# Fitting a nanobody to a ring-hydroxylating dioxygenase

The starting design was a 116-residue nanobody that met its target with all three CDR loops and one face of its framework. The target was the large terminal subunit of a phenylpropionate dioxygenase-like ring-hydroxylating dioxygenase from Actinomycetes, or possibly one domain of it.

Target sequence: MSGRLRVRFGPGDNTVRVGDELYFRIERDAEVSVIHSRCPHRGGPLHLGTVSARGGAELLRCPWHGTEFPLARLCAKGVPAVQVGGEVHAYPPAAPGDSAHSAHQIVFAK

Starting nanobody: QVQLQESGGGLVQAGGSLRLSCAASGNTLSLSFMGWYRQAPGKEREFVAGILDQDTNYADSVKGRFTISRDNAKNTVYLQMNSLKPEDTAVYYCAAYDDETGRDYWGQGTQVTVSS

The two are predicted to dock like this:
Amino acid sequence: MSGRLRVRFGPGDNTVRVGDELYFRIERDAEVSVIHSRCPHRGGPLHLGTVSARGGAELLRCPWHGTEFPLARLCAKGVPAVQVGGEVHAYPPAAPGDSAHSAHQIVFAK
Amino acid sequence: QVQLQESGGGLVQAGGSLRLSCAASGNTLSLSFMGWYRQAPGKEREFVAGILDQDTNYADSVKGRFTISRDNAKNTVYLQMNSLKPEDTAVYYCAAYDDETGRDYWGQGTQVTVSS
């Protein structure tokens, strides 16, 4: 890994902005994932969505048109992340000169 | 910068109606989405209704009872809440998303209390 940006999610932080892109953490079955907020349908803000259950699977519903995605698939395509102690560290895509800005936002995608 | 201000909350008996307003001010031209979320005590904040241009989307629990609308000239979004139930008691938050910057903005919230 030659100079990749590392982002830390401390206690209480659930989002991080890298350049113009937003990523959020989510826990499923005691596993942590960090996923891109951009909806695959039309780029809407998944971090503003909601989680529902249908047919025994969790779905993440985008707030724009109500498009639903299997949450497990979004998590499987998440950015590389590891849990170190009480923190989550992630390696989202970044351009040269990008900085990261973590924060707490209200995220319904759990 | 965008500022959101909710109004219209209050106490209402079950079966009643309220209309919430959310006025947006500041650099609002790139706001593509506006919506309403709510948080009841001891629960997570949940999506209620959203509007993107002319397209609307509602949580299943409010479909047929709540209507979102937008007045672009006033940069204001409304939530008409009819047939209110005690389960609708929550703090209601306005949210906006600026698709040029990728930033979301949140209001301070307005309390809605529905008595049985």

Residues are numbered sequentially along each chain, without an antibody numbering scheme. All structures and binding outcomes here were computed, and none was measured.

The nanobody's Phe33, Phe47, Leu52, Asp55 and Asn57 gathered around a target loop made of Pro63, Trp64 and His65. In CDR3, Tyr97 lay against the target's Pro45, His47, Leu48 and Trp64, with Asp104 also meeting His47 and Leu48. From the framework, Tyr37 hydrogen-bonded to the backbone of target Leu48, while Glu44 and Arg45 rested on the target's C-terminal tail.

Each design below was made from the running best and compared with it. All changes were to the nanobody.

## The Trp64 loop and the Leu48 patch

The first design paired F33T with T101S, and predicted affinity decreased. Phe33 in CDR1 had rested on the target's Pro63 and Trp64, whereas Thr101 in CDR3 only grazed target Arg17. Threonine offers much less surface to those two rings, a plausible cost. However, the variant could not be placed on the target with confidence, and neither change was tested alone.

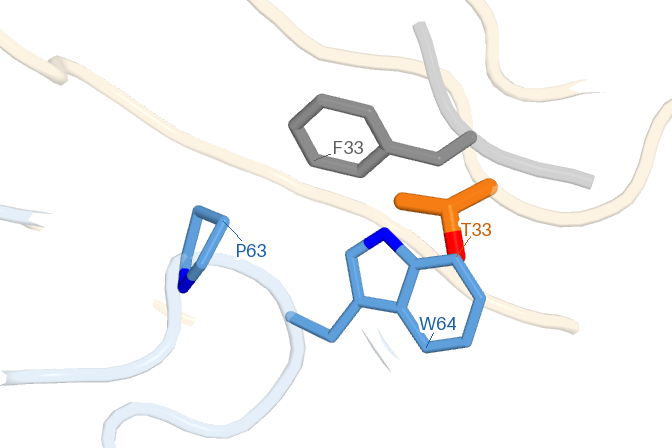
F33T beside the target's Pro63 and Trp64, with the old side chain in gray, the new one in orange and target residues in blue. Only one of the repeated predictions is pictured each time, with dashes for its possible hydrogen bonds; the discussion ignores those that don't recur across predictions.

With N57H and T101W, the nanobody was predicted to bind worse. Asn57 in CDR2 had hydrogen-bonded to the target's Arg61 and the backbone of Pro63. A histidine ring may not reproduce that amide's geometry, and tryptophan added considerable bulk at 101. No reliable pose emerged to distinguish these possibilities.

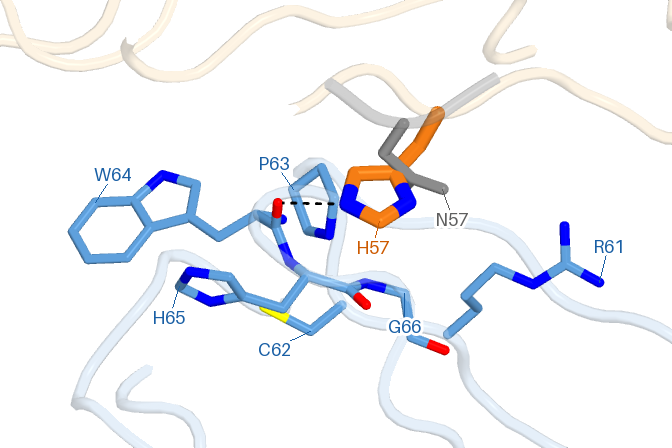
N57H alongside the target stretch from Arg61 to Gly66.

D104S on its own lowered predicted affinity. The CDR3 aspartate had hydrogen-bonded to target His47 and leaned on Leu48. Serine is shorter and uncharged, so it may have missed a bond this version of the nanobody relied on, though its binding mode was uncertain.

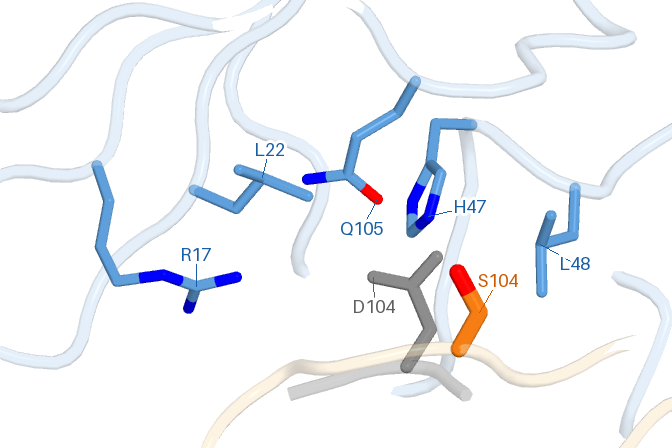
D104S with the target's Arg17, Leu22, His47, Leu48 and Gln105.

Next came Y58F and Y97M, which were predicted to bind worse. Tyr58 in CDR2 had bonded to target Arg61 through its backbone, something phenylalanine could also do. That makes Tyr97 the likelier suspect, since flexible methionine replaced a flat ring set among the target's Pro45, His47, Leu48 and Trp64. There was no dependable pose to check this against.

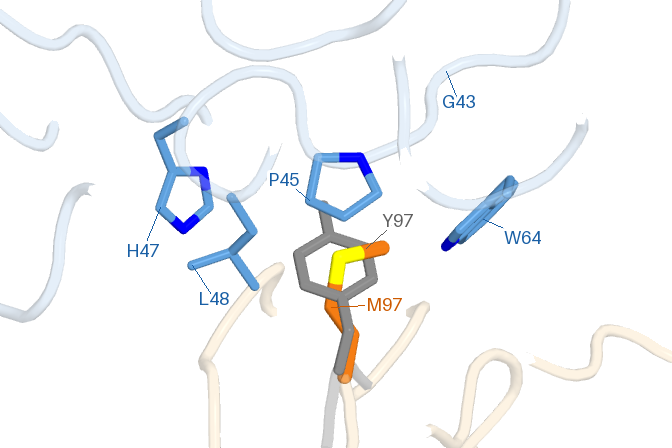
Y97M among the target's Gly43, Pro45, His47, Leu48 and Trp64.

A design carrying L52V, Y97R, R103N and D104N showed a decrease in predicted affinity. It shortened the CDR2 leucine touching target Trp64, put a charge in place of the Tyr97 ring and neutralized the aspartate bonded to target His47. Arg103 in CDR3 had made no lasting contact. The complex was too uncertain to apportion the loss.

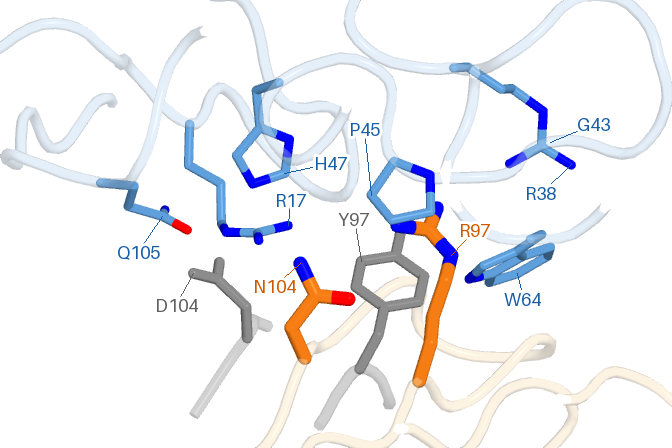
Y97R and D104N near target residues including Pro45, His47 and Trp64.

L52H alone left predicted affinity essentially unchanged. Histidine lay against target Trp64 just as leucine had, suggesting that a small polar ring could do the same job as an aliphatic side chain here. The change was not kept.

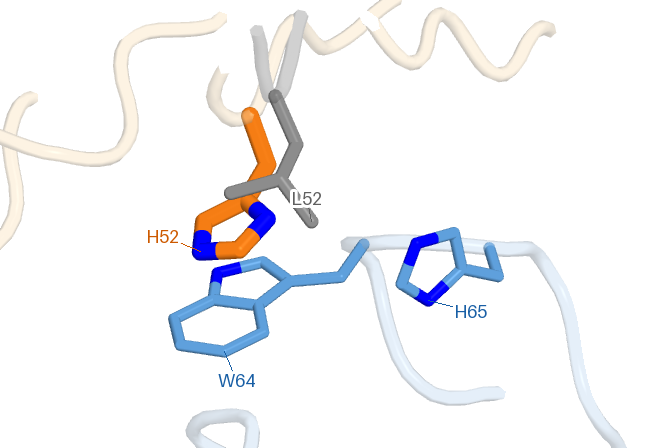
L52H next to the target's Trp64 and His65.

The combination of F33I, D55F, Y58N and Y97D was predicted to bind worse and gave no convincing pose. It removed both nanobody rings that had met target Trp64, along with the CDR2 side chain that hydrogen-bonded to target His65. The backbone bond from position 58 need not have suffered. Aspartate at 97 seems a poor partner for proline and leucine, but its effect was not isolated.

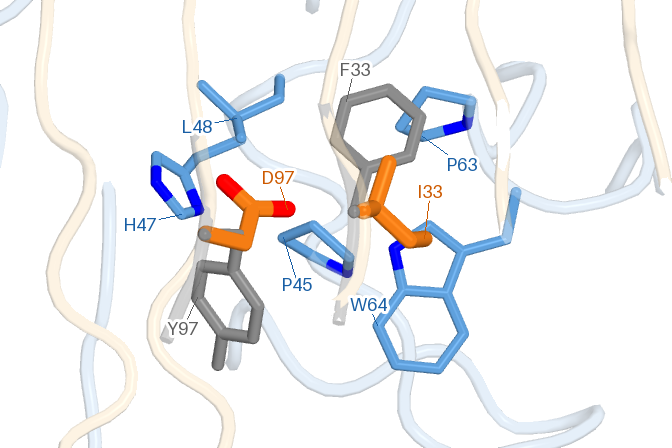
Y97D and F33I, laid onto the earlier design's pose, with the target's Pro45, His47, Leu48, Pro63 and Trp64.

Predicted affinity also fell with S32M, F33Y, D55H and R103Y. Ser32 in CDR1 had only brushed target Trp64, and Arg103 had no regular partner. Position 33 stayed aromatic but gained a hydroxyl, while position 55 lost the carboxylate bonded to target His65. Either could have disturbed the fit around that loop, but the variant's placement was unresolved.

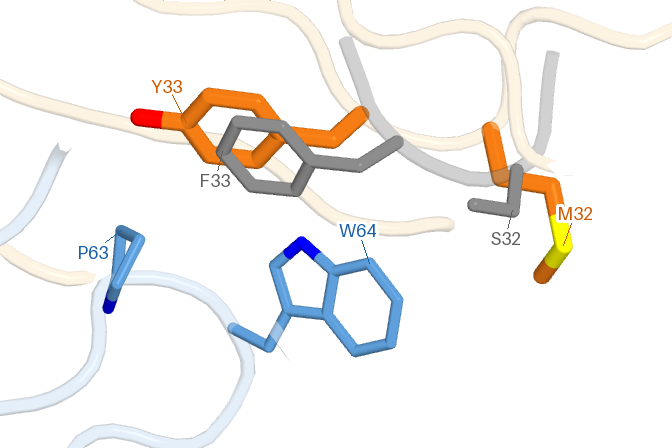
F33Y and S32M beside the target's Pro63 and Trp64.

L52D with T101A was predicted to bind worse, again without a trustworthy pose. Thr101 had made little contact to lose. Leucine and histidine had both covered target Trp64, and a short, charged aspartate is probably less suited to an indole surface. The starting design remained the running best.

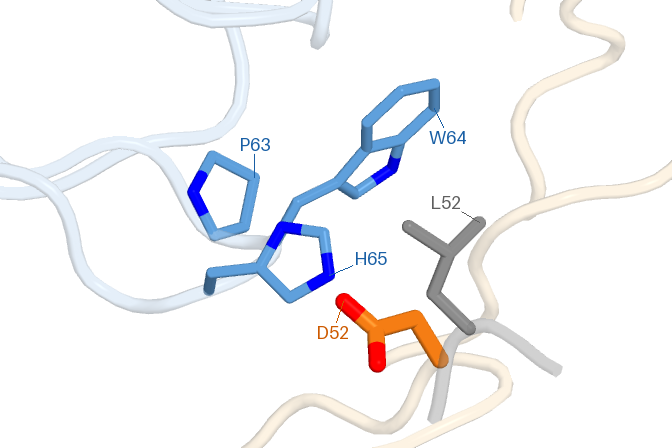
L52D facing the target's Pro63, Trp64 and His65.

## CDR3, the Arg17–Leu22 surface and neighboring CDR2 contacts

S32N and E100R together increased predicted affinity, and both were carried forward. Asn32 gave up serine's faint contact with target Trp64. In CDR3, Glu100 had no steady partner, while Arg100 just reached the target's Asp20 and Arg38. The nanobody's Asn57 and Tyr58 also lost their hydrogen bonds to target Arg61. A positive charge near Asp20 might help, but these contacts do not really explain the gain.

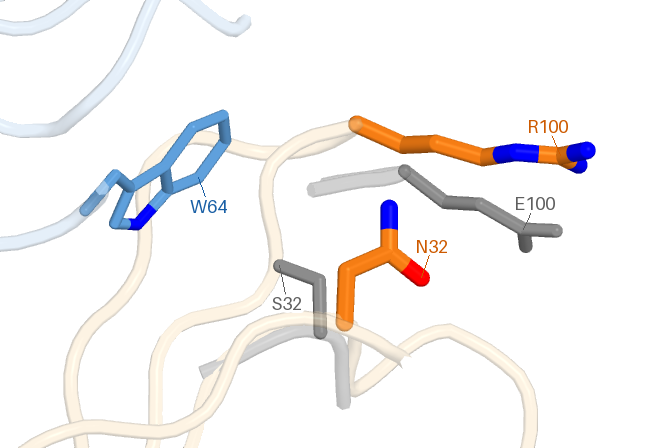
S32N and E100R, shown with the target's Trp64.

The single change G102L was predicted to bind better and became the running best. Gly102 in CDR3 had offered only a backbone hydrogen bond to target Arg17. Leucine instead settled against the target's Arg17, Asp20, Glu21 and Leu22. Although most of those residues are charged, their side chains have hydrocarbon stems. Covering these and Leu22 probably supplied packing that glycine could not.

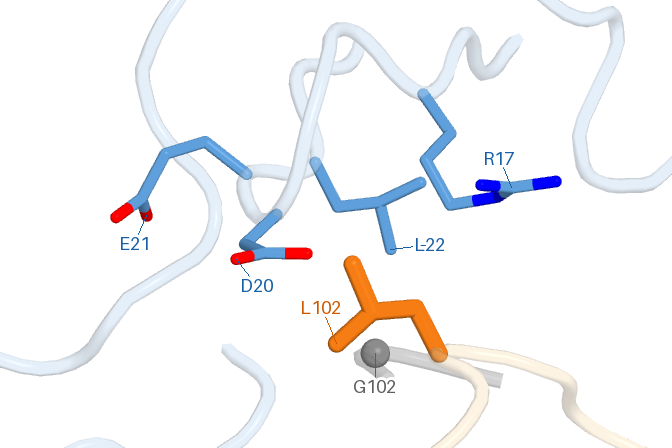
G102L against the target's Arg17, Asp20, Glu21 and Leu22.

For F33L, D55T, N57D and Y58R, predicted affinity decreased sharply, and no clear pose remained. Tyr58 was by now barely in reach of target Arg61, but the other residues all held the target's Pro63–His65 loop. Asn57, for example, bonded to the Pro63 backbone and lay against Trp64 and His65. Aspartate lacks its amide hydrogen-bond donor, which may have compounded the loss of the Phe33 ring and Asp55 carboxylate.

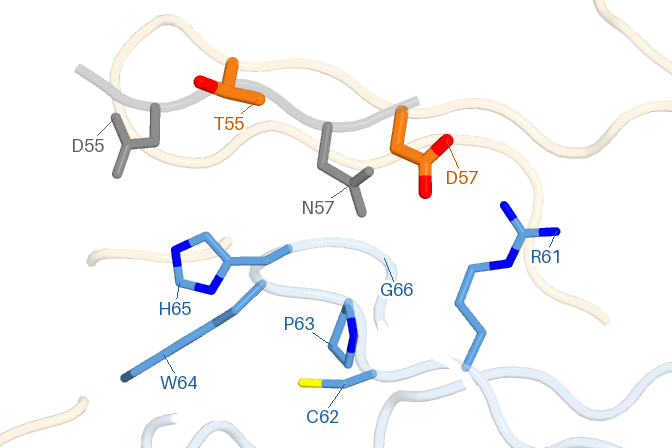
N57D and D55T along the target's Arg61 to Gly66.

A59V plus D104E made no appreciable difference to predicted affinity, so neither was retained. Valine brought CDR2 position 59 into marginal contact with target Arg61. Asp104 touched only target Leu48 in the running best, and the longer glutamate kept that contact while restoring a hydrogen bond to His47. The extra bond brought no evident net benefit.

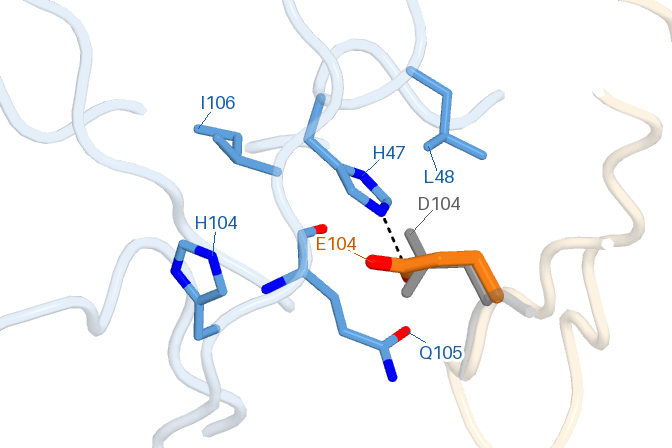
D104E with the target's His47, Leu48, His104, Gln105 and Ile106.

The design with N57S and L102G was predicted to bind far worse and had no well-defined pose. Returning to glycine removed the side chain covering the target's Arg17, Asp20, Glu21 and Leu22, which likely explains part of the drop given leucine's earlier gain. Serine at 57 may also have been too short to maintain asparagine's hold on the target's Trp64 loop.

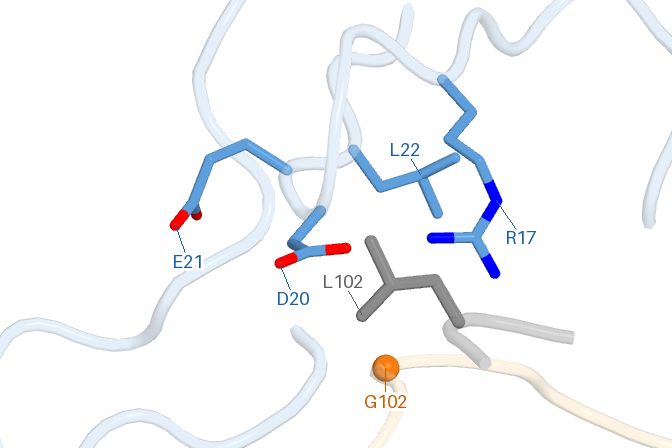
L102G beside the target's Arg17, Asp20, Glu21 and Leu22.

Y58Q and L102Y reduced predicted affinity. Gln58 lost a slight touch on target Arg61. Tyr102 met target Asp20 and hydrogen-bonded to Arg38, but gave up leucine's contacts with Arg17, Glu21 and Leu22. The nanobody's Thr101 gained a backbone bond to target Arg17, while its Arg103 came close to that same positive charge. Lost packing and charge repulsion may have outweighed the new bonds.

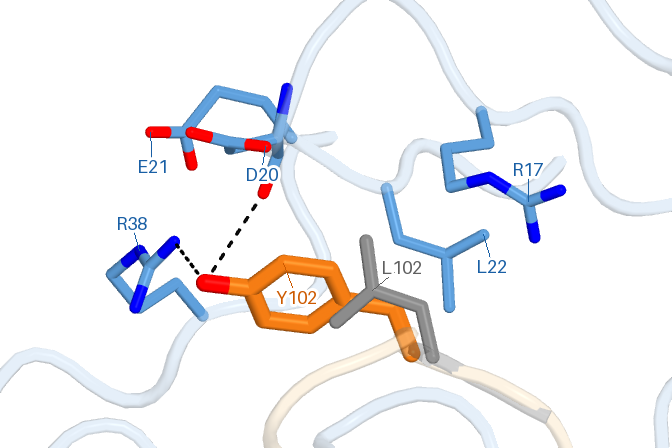
L102Y with the target's Arg17, Asp20, Glu21, Leu22 and Arg38.

Tested alone, Y97R caused a large decrease in predicted affinity. Tyrosine had fitted against the target's Pro45, His47, Leu48 and Trp64, whereas arginine merely skimmed Leu22, Pro45 and His47. The nanobody's Leu102 also slipped off target Arg17. This suggests that the ring both filled its own site and steadied the rest of CDR3, consistent with the losses in every design that replaced it.

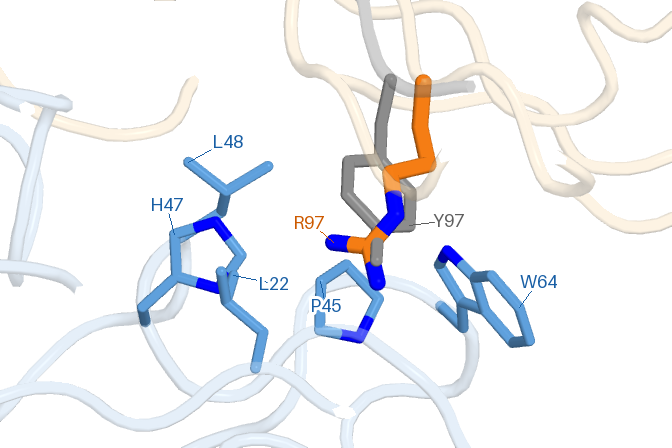
Y97R among the target's Leu22, Pro45, His47, Leu48 and Trp64.

## Trp64 and the C-terminal tail

L52H combined with T101I was predicted to bind better, making it the new running best. Histidine preserved leucine's contact with target Trp64, and isoleucine, like threonine, only grazed target Arg17. The contacts therefore offer no explanation. The earlier neutral result for L52H hints at a role for Ile101, but that comparison involved a different CDR3.

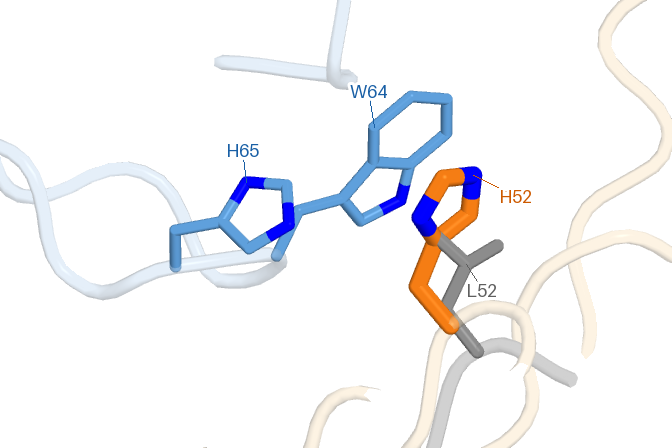
L52H beside the target's Trp64 and His65.

Predicted affinity increased with L29S, L31I, M34T and D104S, and all were kept. The three CDR1 positions had no stable target contact before or after, although nearby Phe33 now reached target Leu48. Asp104 had regained its bond to target His47 in the preceding design. Serine gave that up, stayed on Leu48 and hydrogen-bonded to target Gln105 through both side chain and backbone.

D104S alone had lowered predicted affinity in the starting design, so any benefit from serine seems to depend on its surroundings. The CDR1 changes may also have contributed indirectly.

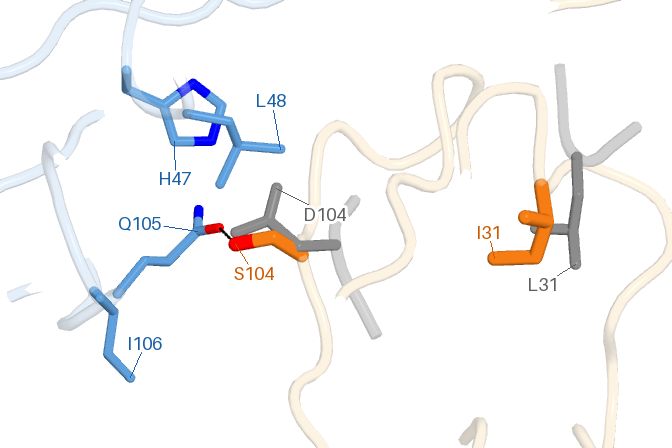
D104S and L31I, shown with the target's His47, Leu48, Gln105 and Ile106.

H52Y was predicted to bind worse. Tyrosine still lay on target Trp64, but the framework's Glu44 lost its packing and salt bridge with target Lys110. Since leucine and histidine both fitted at 52, the larger ring may have nudged the nanobody enough to loosen that distant contact. The change was dropped.

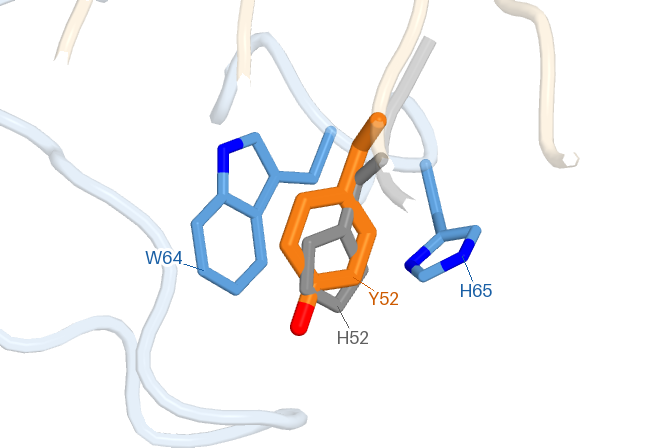
H52Y next to the target's Trp64 and His65.

## What the target favors

The best design overall carried L29S, L31I, S32N, M34T, L52H, E100R, T101I, G102L and D104S. It was predicted to bind far better than the start, though confidence in its modelled interface was only moderate.

Final nanobody: QVQLQESGGGLVQAGGSLRLSCAASGNTSSINFTGWYRQAPGKEREFVAGIHDQDTNYADSVKGRFTISRDNAKNTVYLQMNSLKPEDTAVYYCAAYDDRILRSYWGQGTQVTVSS

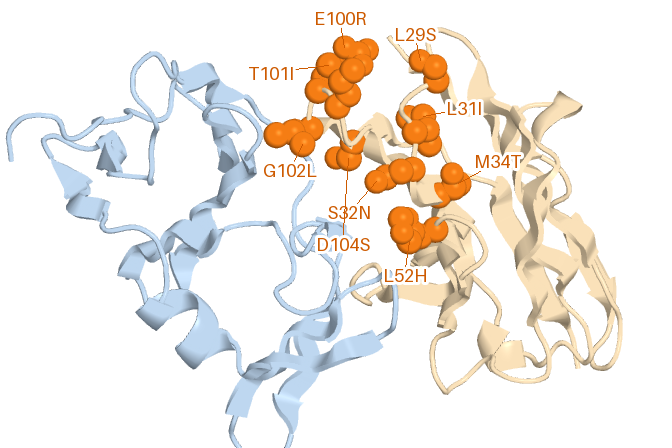
The final complex, with the target in pale blue, the nanobody in pale orange and side chains that differ from the start as orange spheres.

The predictions favored a binder with tyrosine at 97, against the target's Pro45, His47 and Leu48, and leucine at 102, across its Arg17–Leu22 surface. These had the clearest support from single changes. Around the target's Pro63–His65 loop, they favored keeping Phe33 for packing and Asp55 and Asn57 for hydrogen bonds, although these were only ever changed in combination. Position 52 suited a medium-sized side chain, leucine or histidine, against target Trp64.

At 104, serine bonded to target Gln105 worked in the final setting, while the starting design preferred aspartate. The nanobody's framework completed the interface, with Tyr37 and Trp106 at target Leu48, Phe47 on Pro63, Arg45 on Ala109 and Glu44 paired with Lys110, though none of these was varied.

The predictions argued most clearly against arginine at 97, glycine at 102 and tyrosine at 52. More tentatively, they disfavored other replacements for the Tyr97 ring, aspartate at 52, tyrosine at 102 and changing several contacts with the target's Trp64 loop at once.